# Substitutions in a minibinder against a pentapeptide repeat protein

The target was a pentapeptide repeat-containing protein from Levilactobacillus. The site lay in its N-terminal region, where a stretch of loop leads into a β-strand.

Target sequence: MFINDNFYRAELTDVIFKNCTLVNCQLEAASLYRVQLQNCKLVGTTFDHAVFRDVVITDCDLLLDNLNEVKFTSVKIIASRLVEVNCLDSVMIKTQLTRCDLNQADFSGTGLKALDLSTCDFDELRLTANDLRGCHLNTEQAAYFAQQLLGVQLA

Starting 71-residue minibinder: EELPDIIIELEKNDDDKPVVILRLPGGSEIIVKKKKFKSFFRSLSKSSSGSSPDFPSFLESMKDFYEKELR

Predicted complex (target, then binder):
């Protein structure tokens, strides 16, 4: 278990983390290349300005994480909890979110083109109308964003 | 003076390539390719411990393993 540890600019390559716990840790400006996180708890941890390439995150809890100004390339986040996550002004290339809980997350400034959110859940999800362009949504999600971003009233 | 049980083993993955498996208390595992272990250890060695009581001994265990088994 890692608590309040600072891994500033850590370089992690070809590493698999299983059942690890990081609480209030800093991985600011870290580089994660070909990394797998499996059943990890990353509560209150920051990855601001990090680079993720060929990363798979499965069954992880990212509650209260900061992922601001991160570049995601070929990243899969599967069956994970991204509740109250800030992912501001980030870049997502060939990146997937599958069966994630995105409730109260903020993706403002992070374009979601070609991403499919239809398997994810949220009561609230912050982003701008431009960020949503090209994103695949289910019907309930489309109705939510029409109301939140365009001010329409649902019948 | 008792240190937490951190078990570090050299094994092979599904592709028959050598990996170092770090088994931490509570069932945590970190699996690193053998050829990447030195850089992984160096990255963690630049870290500053906050409130992790076992982090210094974890780093020492990795150093000892590298010097005895991989060097």
């Amino acid at each position: 278990m890692f608590i309040n540890d600072n891994f500033y600019r850590a370089e992690l390559t070809d590493v698999i983390f299983k059942n690890c716990t990081l609480v209030n840790c800093q991985l600011e400006a870290a580089s994660l290349y070909r990394v797998q996180l499996q059943n990890c708890k990353l509560v209150g941890t920051t990855f601001d300005h990090a680079v993720f390439r060929d990363v798979v995150i499965t069954d992880c809890d990212l509650l209260l994480d900061n992922l601001n100004e991160v570049k995601f390339t070929s990243v899969k986040i599967i069956a994970s909890r991204l509740v109250e996550v800030n992912c501001l002004d980030s870049v997502m290339i060939k990146t997937q979110l599958t069966r994630c809980d995105l409730n109260q997350a903020d993706f403002s400034g992070t374009g979601l083109k070609a991403l499919d959110l239809s398997t994810c859940d949220f009561d609230e999800l912050r982003l701008t109308a431009n960020d949503l362009r090209g994103c695949h949504l289910n019907t309930e999600q489309a109705a939510y964003f029409a109301q939140q971003l365009l001010g329409v009233q649902l019948a | 003076e008792e240190l937490p049980d951190i078990i570090i083993e050299l094994e092979k993955n599904d592709d028959d390539k050598p990996v170092v498996i770090l088994r931490l208390p509570g069932g945590s595992e970190i699996i690193v390719k053998k050829k990447k272990f030195k850089s992984f250890f160096r990255s963690l060695s630049k870290s500053s411990s906050g409130s992790s009581p076992d982090f210094p001994s974890f780093l020492e265990s990795m150093k000892d393993f590298y010097e005895k088994e991989l060097r």

All structures and binding effects described here were computed, and none was measured.

In the starting model, the binder's third strand paired with the target's backbone around Asp14 to Lys18. Its first helix lay against target Phe7, Leu12, Val15 and Phe17, while the following loop and second helix met the target's first few residues. Each mutant was made from, and compared with, the current lead, meaning the best design up to that point. All substitutions were in the binder.

## 1. Ile31Pro and Phe40Tyr

The mutant combining Ile31Pro and Phe40Tyr was predicted to bind far worse than the starting design. Ile31, in the binder's third strand, had formed a backbone hydrogen bond with target Ile16 and rested against Lys18. Phe40, in the first helix, had covered target Leu12, Val15 and Phe17. The mutant could not be placed reliably on the target. Proline lacks the amide hydrogen used in strand pairing, and tyrosine brings a hydroxyl to a nonpolar patch, so either could have contributed.

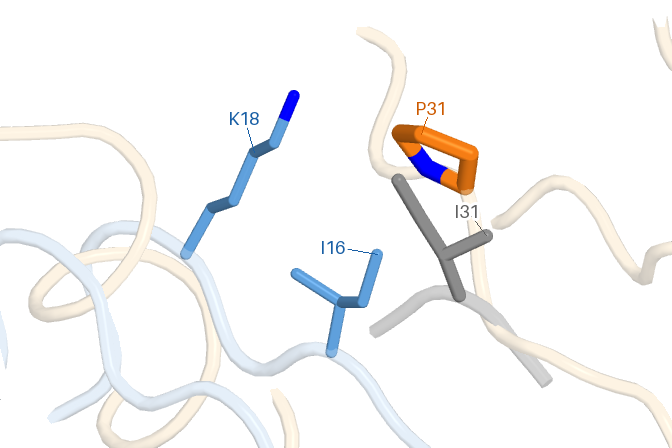
Ile31Pro laid onto the earlier design's pose, with the old side chain in gray, the new one in orange, and target Ile16 and Lys18 in blue. Each close-up shows one of several predicted models, with close polar atoms joined by dashes; the text goes by what most predictions agree on, which may be fewer bonds.

## 2. Ser28Pro

Ser28Pro produced a large predicted loss. Near the beginning of the third strand, the serine had hydrogen-bonded to the backbone of target Asn19 and touched Cys20. No dependable arrangement of the complex emerged with proline. Its ring removes the hydroxyl and restricts the backbone, and this mutant alone could not show which mattered.

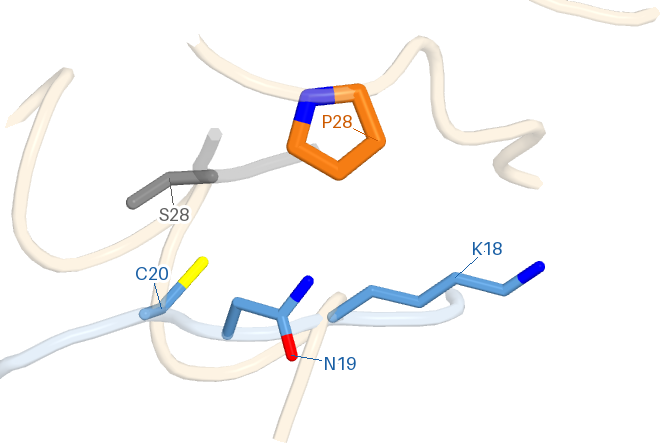
Ser28Pro superimposed on the earlier pose, beside target Lys18, Asn19 and Cys20.

## 3. Glu29Leu and Val32Ala

Together, Glu29Leu and Val32Ala were strongly disfavored by the calculation. Both lay in the third strand, where Glu29 had paired with the backbone of target Lys18 and Val32 had contacted target Val15. The mutant's binding geometry was uncertain. Alanine offers less nonpolar surface than valine and is a poorer strand former, which may have weakened the pairing, but its effect was not separated from that of the leucine.

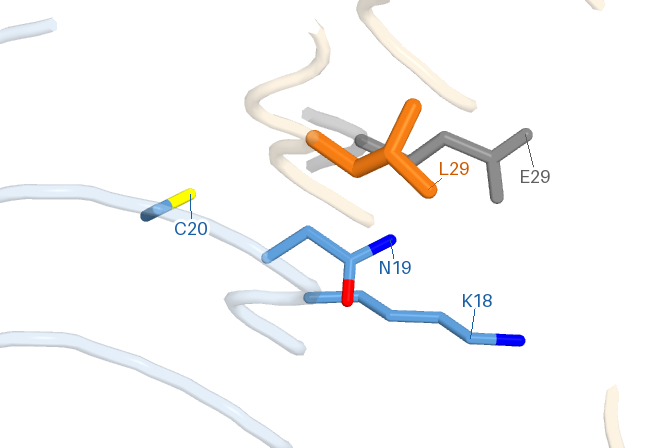
Glu29Leu, with target Lys18, Asn19 and Cys20.

## 4. Lys33Leu and Phe55Leu

With Lys33Leu and Phe55Leu, predicted binding was improved, and this mutant became the current lead. In the third strand, Leu33 still touched target Asp14 but gave up the salt bridge and backbone hydrogen bond that lysine had made there. In the second helix, Leu55 kept the phenylalanine's contacts with target Phe2 and Phe7 and also reached Asp5.

The intervening segment changed its contacts too. Binder Ser47 and Ser49 gained backbone hydrogen bonds with target Tyr8 and Asn6, respectively, and binder Ser48 met target Phe7, although binder Ser52 lost its bond to the backbone of target Ile3. The smaller residue at position 55 may have let the loop settle against the target, but neither substitution could be credited individually.

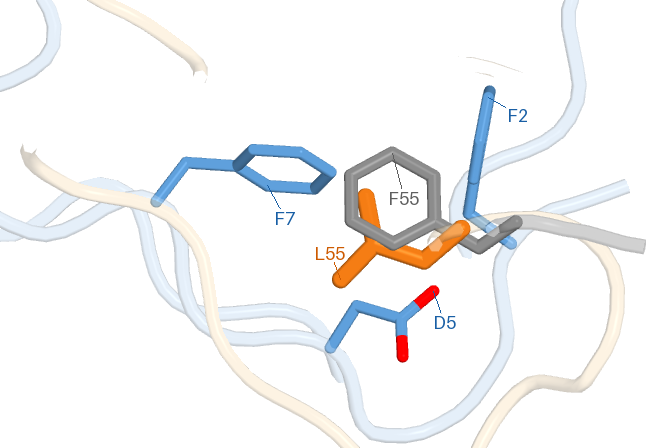
Phe55Leu among target Phe2, Asp5 and Phe7.

## 5. Ser28Leu

Ser28Leu was expected to reduce affinity sharply. Serine had bonded to the backbone of target Asn19 and lain against Cys20, whereas the leucine mutant yielded no trustworthy model of the complex. Leucine does not constrain the backbone as proline does, so the result suggested either limited room at this position or a need for the hydroxyl.

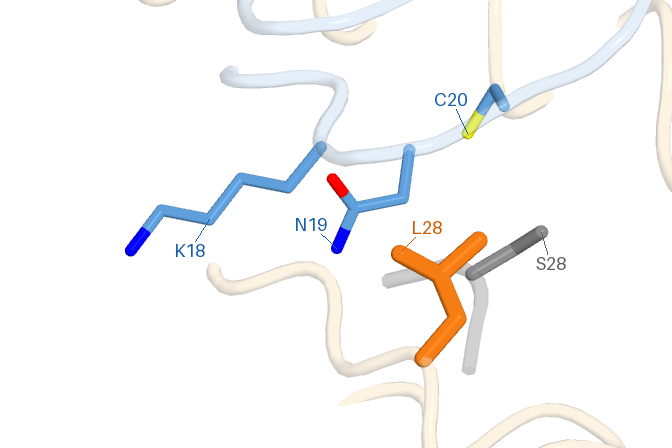
Ser28Leu overlaid on the earlier pose, near target Lys18, Asn19 and Cys20.

## 6. Ser45Glu

Ser45Glu gave a predicted gain and was carried forward. Neither residue at this position in the first helix made a persistent contact with the target, so the contacts did not explain the result. One possibility is that glutamate, which favors helices more than serine does, steadied the binder's own fold.

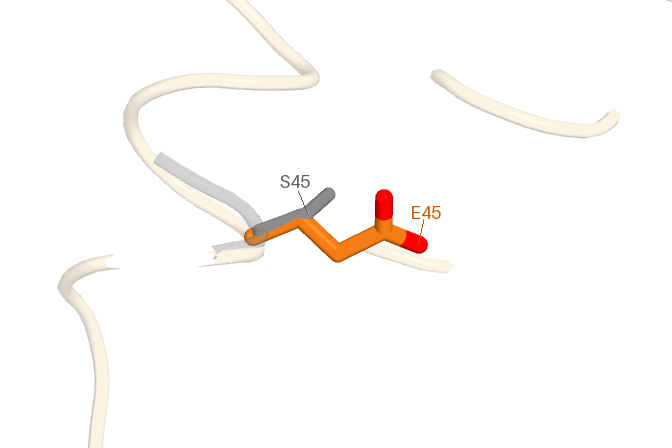
Ser45Glu, with no target residue close enough to be drawn.

## 7. Leu24Arg and Glu29Lys

The pair Leu24Arg and Glu29Lys greatly reduced predicted binding. In the current lead, Leu24 of the second strand lay against target Phe2, and Glu29 of the third paired with the backbone of target Lys18. The calculation found no convincing placement for the mutant. Arginine would put a charge against an aromatic ring that had a nonpolar partner, and lysine would add positive charge near target Lys18. Both were plausible causes, and neither was isolated.

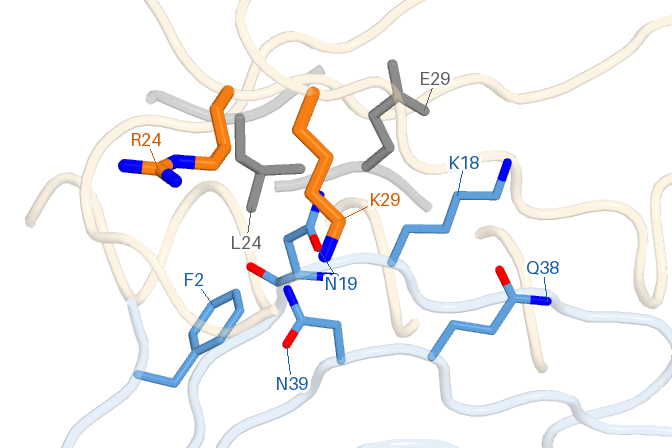
Glu29Lys and Leu24Arg laid onto the earlier pose, with target Phe2, Lys18, Asn19, Gln38 and Asn39.

## 8. Lys46Glu

Lys46Glu left predicted binding essentially unchanged and was not retained. This residue of the first helix had no lasting contact with the target before or after the substitution, consistent with its tolerance of a charge reversal.

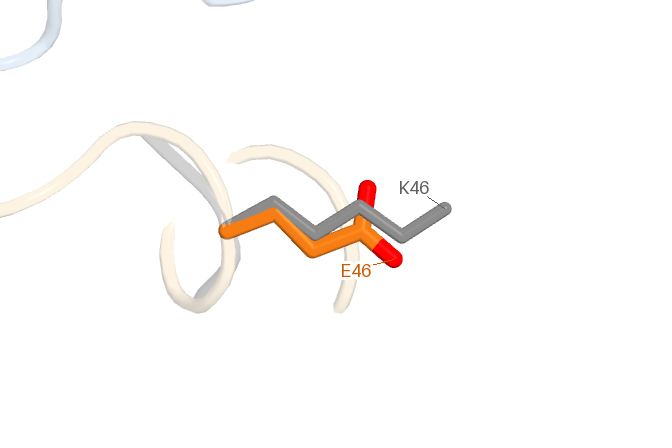
Lys46Glu, with no target residue near enough to appear.

## 9. Ser28Pro

Ser28Pro, now made in the lead carrying Leu33, Glu45 and Leu55, was again predicted to bind far worse. The serine's contacts with target Asn19 and Cys20 were the same as at the start, and the proline mutant once more lacked a well-defined bound position. The substitutions accumulated elsewhere evidently did not compensate.

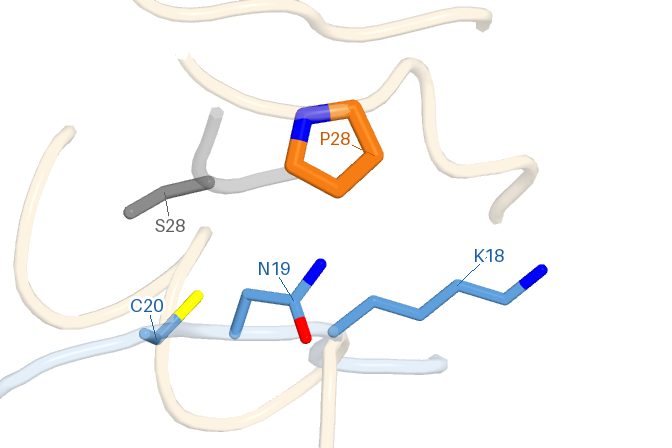
Ser28Pro placed on the earlier pose, next to target Lys18, Asn19 and Cys20.

## 10. Phe40Tyr

On its own, Phe40Tyr was disfavored by the calculation. From the first helix, tyrosine contacted target Leu12 and Val15 just as phenylalanine did in the current lead, so no lost contact accounted for the difference. The cost may have come from holding a polar hydroxyl near a hydrophobic surface without a hydrogen-bond partner on the target.

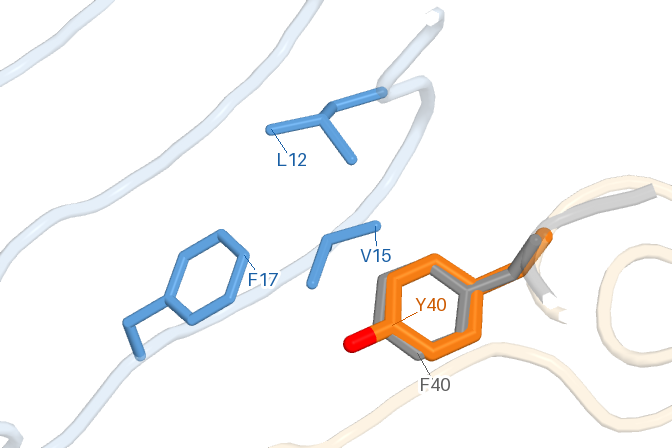
Phe40Tyr facing target Leu12, Val15 and Phe17.

## 11. Ser51Pro

Ser51Pro was expected to enhance affinity and entered the current lead. The serine, in the loop between the helices, had only grazed target Ile3, Asn4 and Asp5, whereas proline sat firmly against Asn4 and Asp5. Binder Ser52 also recovered its hydrogen bond to the backbone of target Ile3, although binder Leu44 loosened its contact with target Phe7. Proline's rigidity may have held the loop in a shape that matched the target, with the ring supplying extra contact surface.

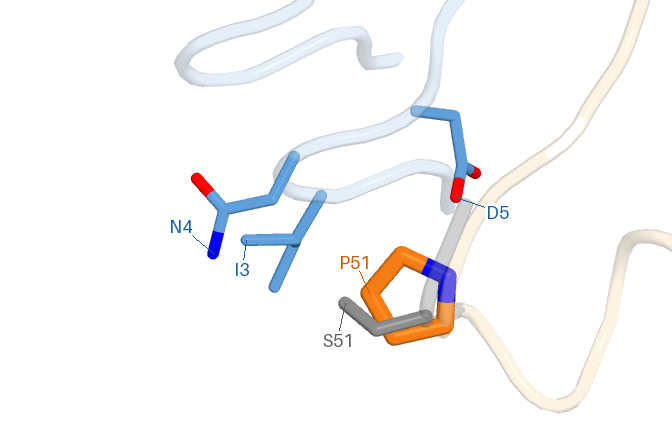
Ser51Pro alongside target Ile3, Asn4 and Asp5.

## 12. Leu44Tyr

Leu44Tyr caused a large predicted loss. The leucine, in the first helix, had been in only light contact with target Phe7, Ala10 and Leu12. Tyrosine pressed more closely on Phe7, but binder Pro51 lost its contact with target Asp5. The larger, more polar side chain may have fitted poorly in this nonpolar space and disturbed the adjoining loop, outweighing the closer local contact.

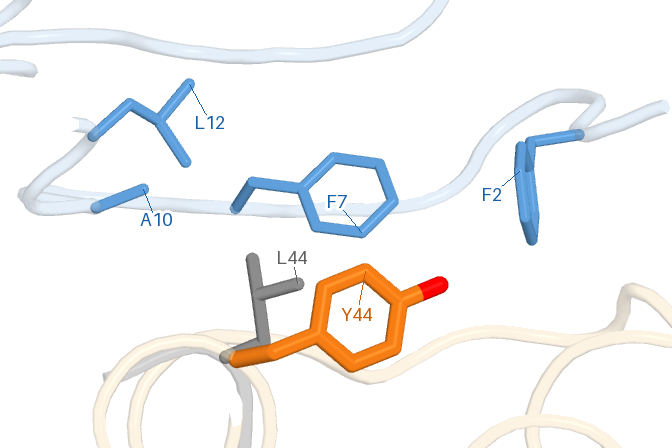
Leu44Tyr with target Phe2, Phe7, Ala10 and Leu12.

## 13. Ser28Ala

Predicted binding was about the same with Ser28Ala, and the current lead kept its serine. Alanine maintained the contact with target Cys20 but could not hydrogen-bond to the backbone of Asn19. That bond therefore appeared dispensable, and the earlier losses with leucine and proline more likely reflected bulk and backbone restriction, respectively.

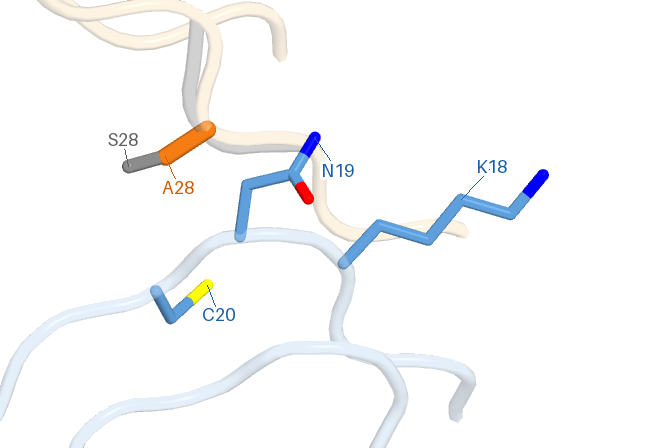
Ser28Ala beside target Lys18, Asn19 and Cys20.

## 14. Lys36Ser

Lys36Ser was favored by the calculation and was adopted. In the first helix, lysine had formed a salt bridge with target Asp14 but had also stood close to the positively charged target Arg34. Serine touched Asp14 and hydrogen-bonded to it, and binder Leu33 regained its backbone bond with the same residue. A short, neutral side chain probably relieved the repulsion while still giving the aspartate a polar partner.

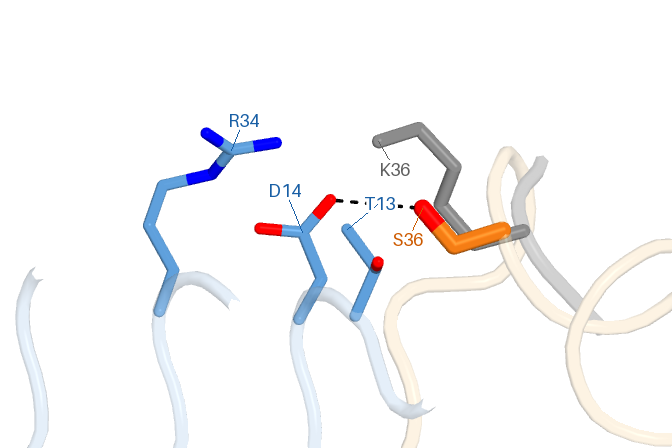
Lys36Ser near target Thr13, Asp14 and Arg34.

## 15. Asp54Ser

Asp54Ser made no appreciable difference to predicted binding and was not kept. At this position in the second helix, both aspartate and serine hydrogen-bonded to the backbone of target Met1, suggesting that the interaction did not require a negative charge.

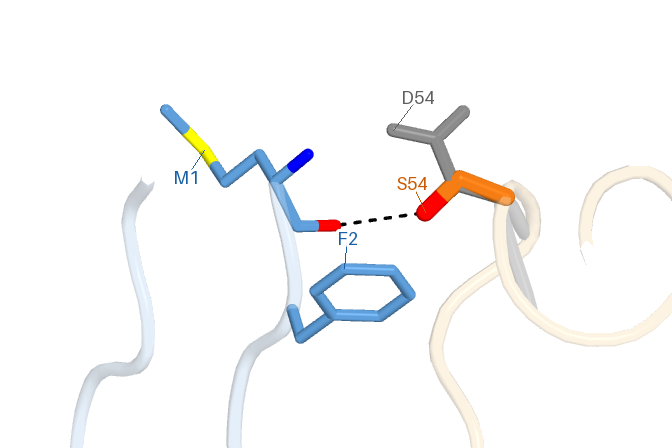
Asp54Ser with target Met1 and Phe2.

## 16. Leu10Gly and Ser28Pro

The mutant carrying Leu10Gly and Ser28Pro was predicted to bind worse than the current lead. Position 10, in the first strand, had no consistent target contact with either residue. This time the proline mutant could be placed on the target. Pro28 rested against target Asn19 and Cys20, but the serine's hydrogen bond was gone, as was the backbone bond from binder Gly27 to target Asn19. This fitted a local distortion by proline, although glycine might also have destabilized the binder's fold.

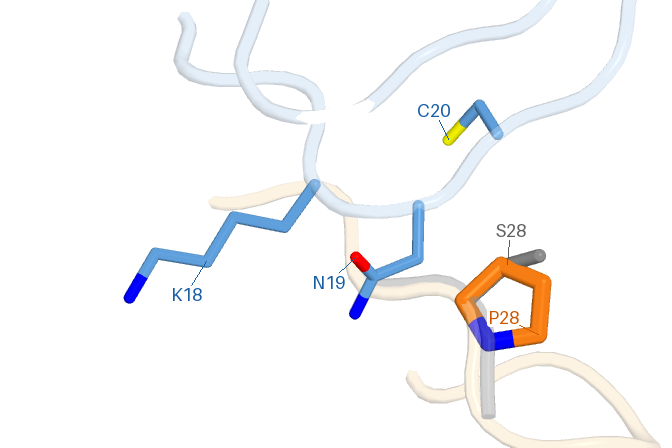
Ser28Pro with target Lys18, Asn19 and Cys20.

## The final design

The best design overall was mutant 14, which carried Lys33Leu, Lys36Ser, Ser45Glu, Ser51Pro and Phe55Leu. It was predicted to bind far better than the starting design, and its interface was modelled with confidence.

Final sequence: EELPDIIIELEKNDDDKPVVILRLPGGSEIIVLKKSFKSFFRSLEKSSSGPSPDLPSFLESMKDFYEKELR

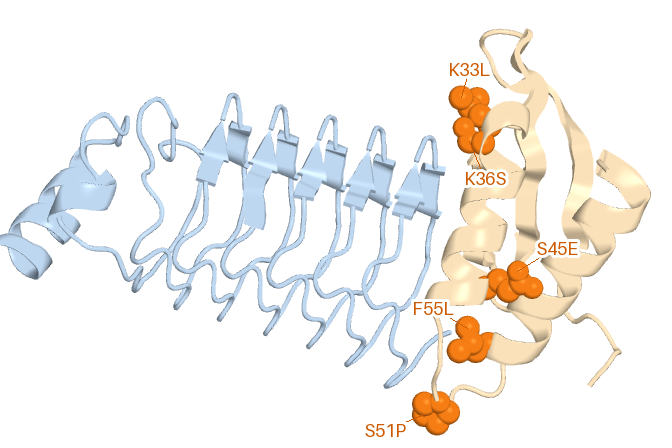
The whole final complex, with the target in pale blue, the binder in pale orange and the side chains that differ from the start as orange spheres.

## What the target wants from a binder

The predictions favored a binder whose residues 27 to 33 ran along target Asp14 to Cys20, joined by backbone hydrogen bonds and supported by nonpolar side chains at binder positions 30 to 33. Position 28 suited a small residue, either serine or alanine. Leucine there was disfavored, as was every mutant with proline in this strand.

Hydrophobic contacts carried much of the remaining interface. Binder Phe40 covered target Leu12 and Val15, while binder Leu24, Leu44, Leu55 and Phe58 gathered around target Phe2 and Phe7. The predictions favored keeping these positions nonpolar and avoiding tyrosine at 40 and 44. The evidence for leucine at 33 and 55, and against arginine at 24, leucine or lysine at 29 and alanine at 32, came only from paired substitutions.

Near target Asp14 and Arg34, a small neutral hydrogen-bonding residue at binder position 36 was preferred to lysine. Glutamate was favored at position 45 despite making no steady contact with the target. Proline was favored at position 51, where it lay in a loop, outside the paired strand, and rested against target Asn4 and Asp5.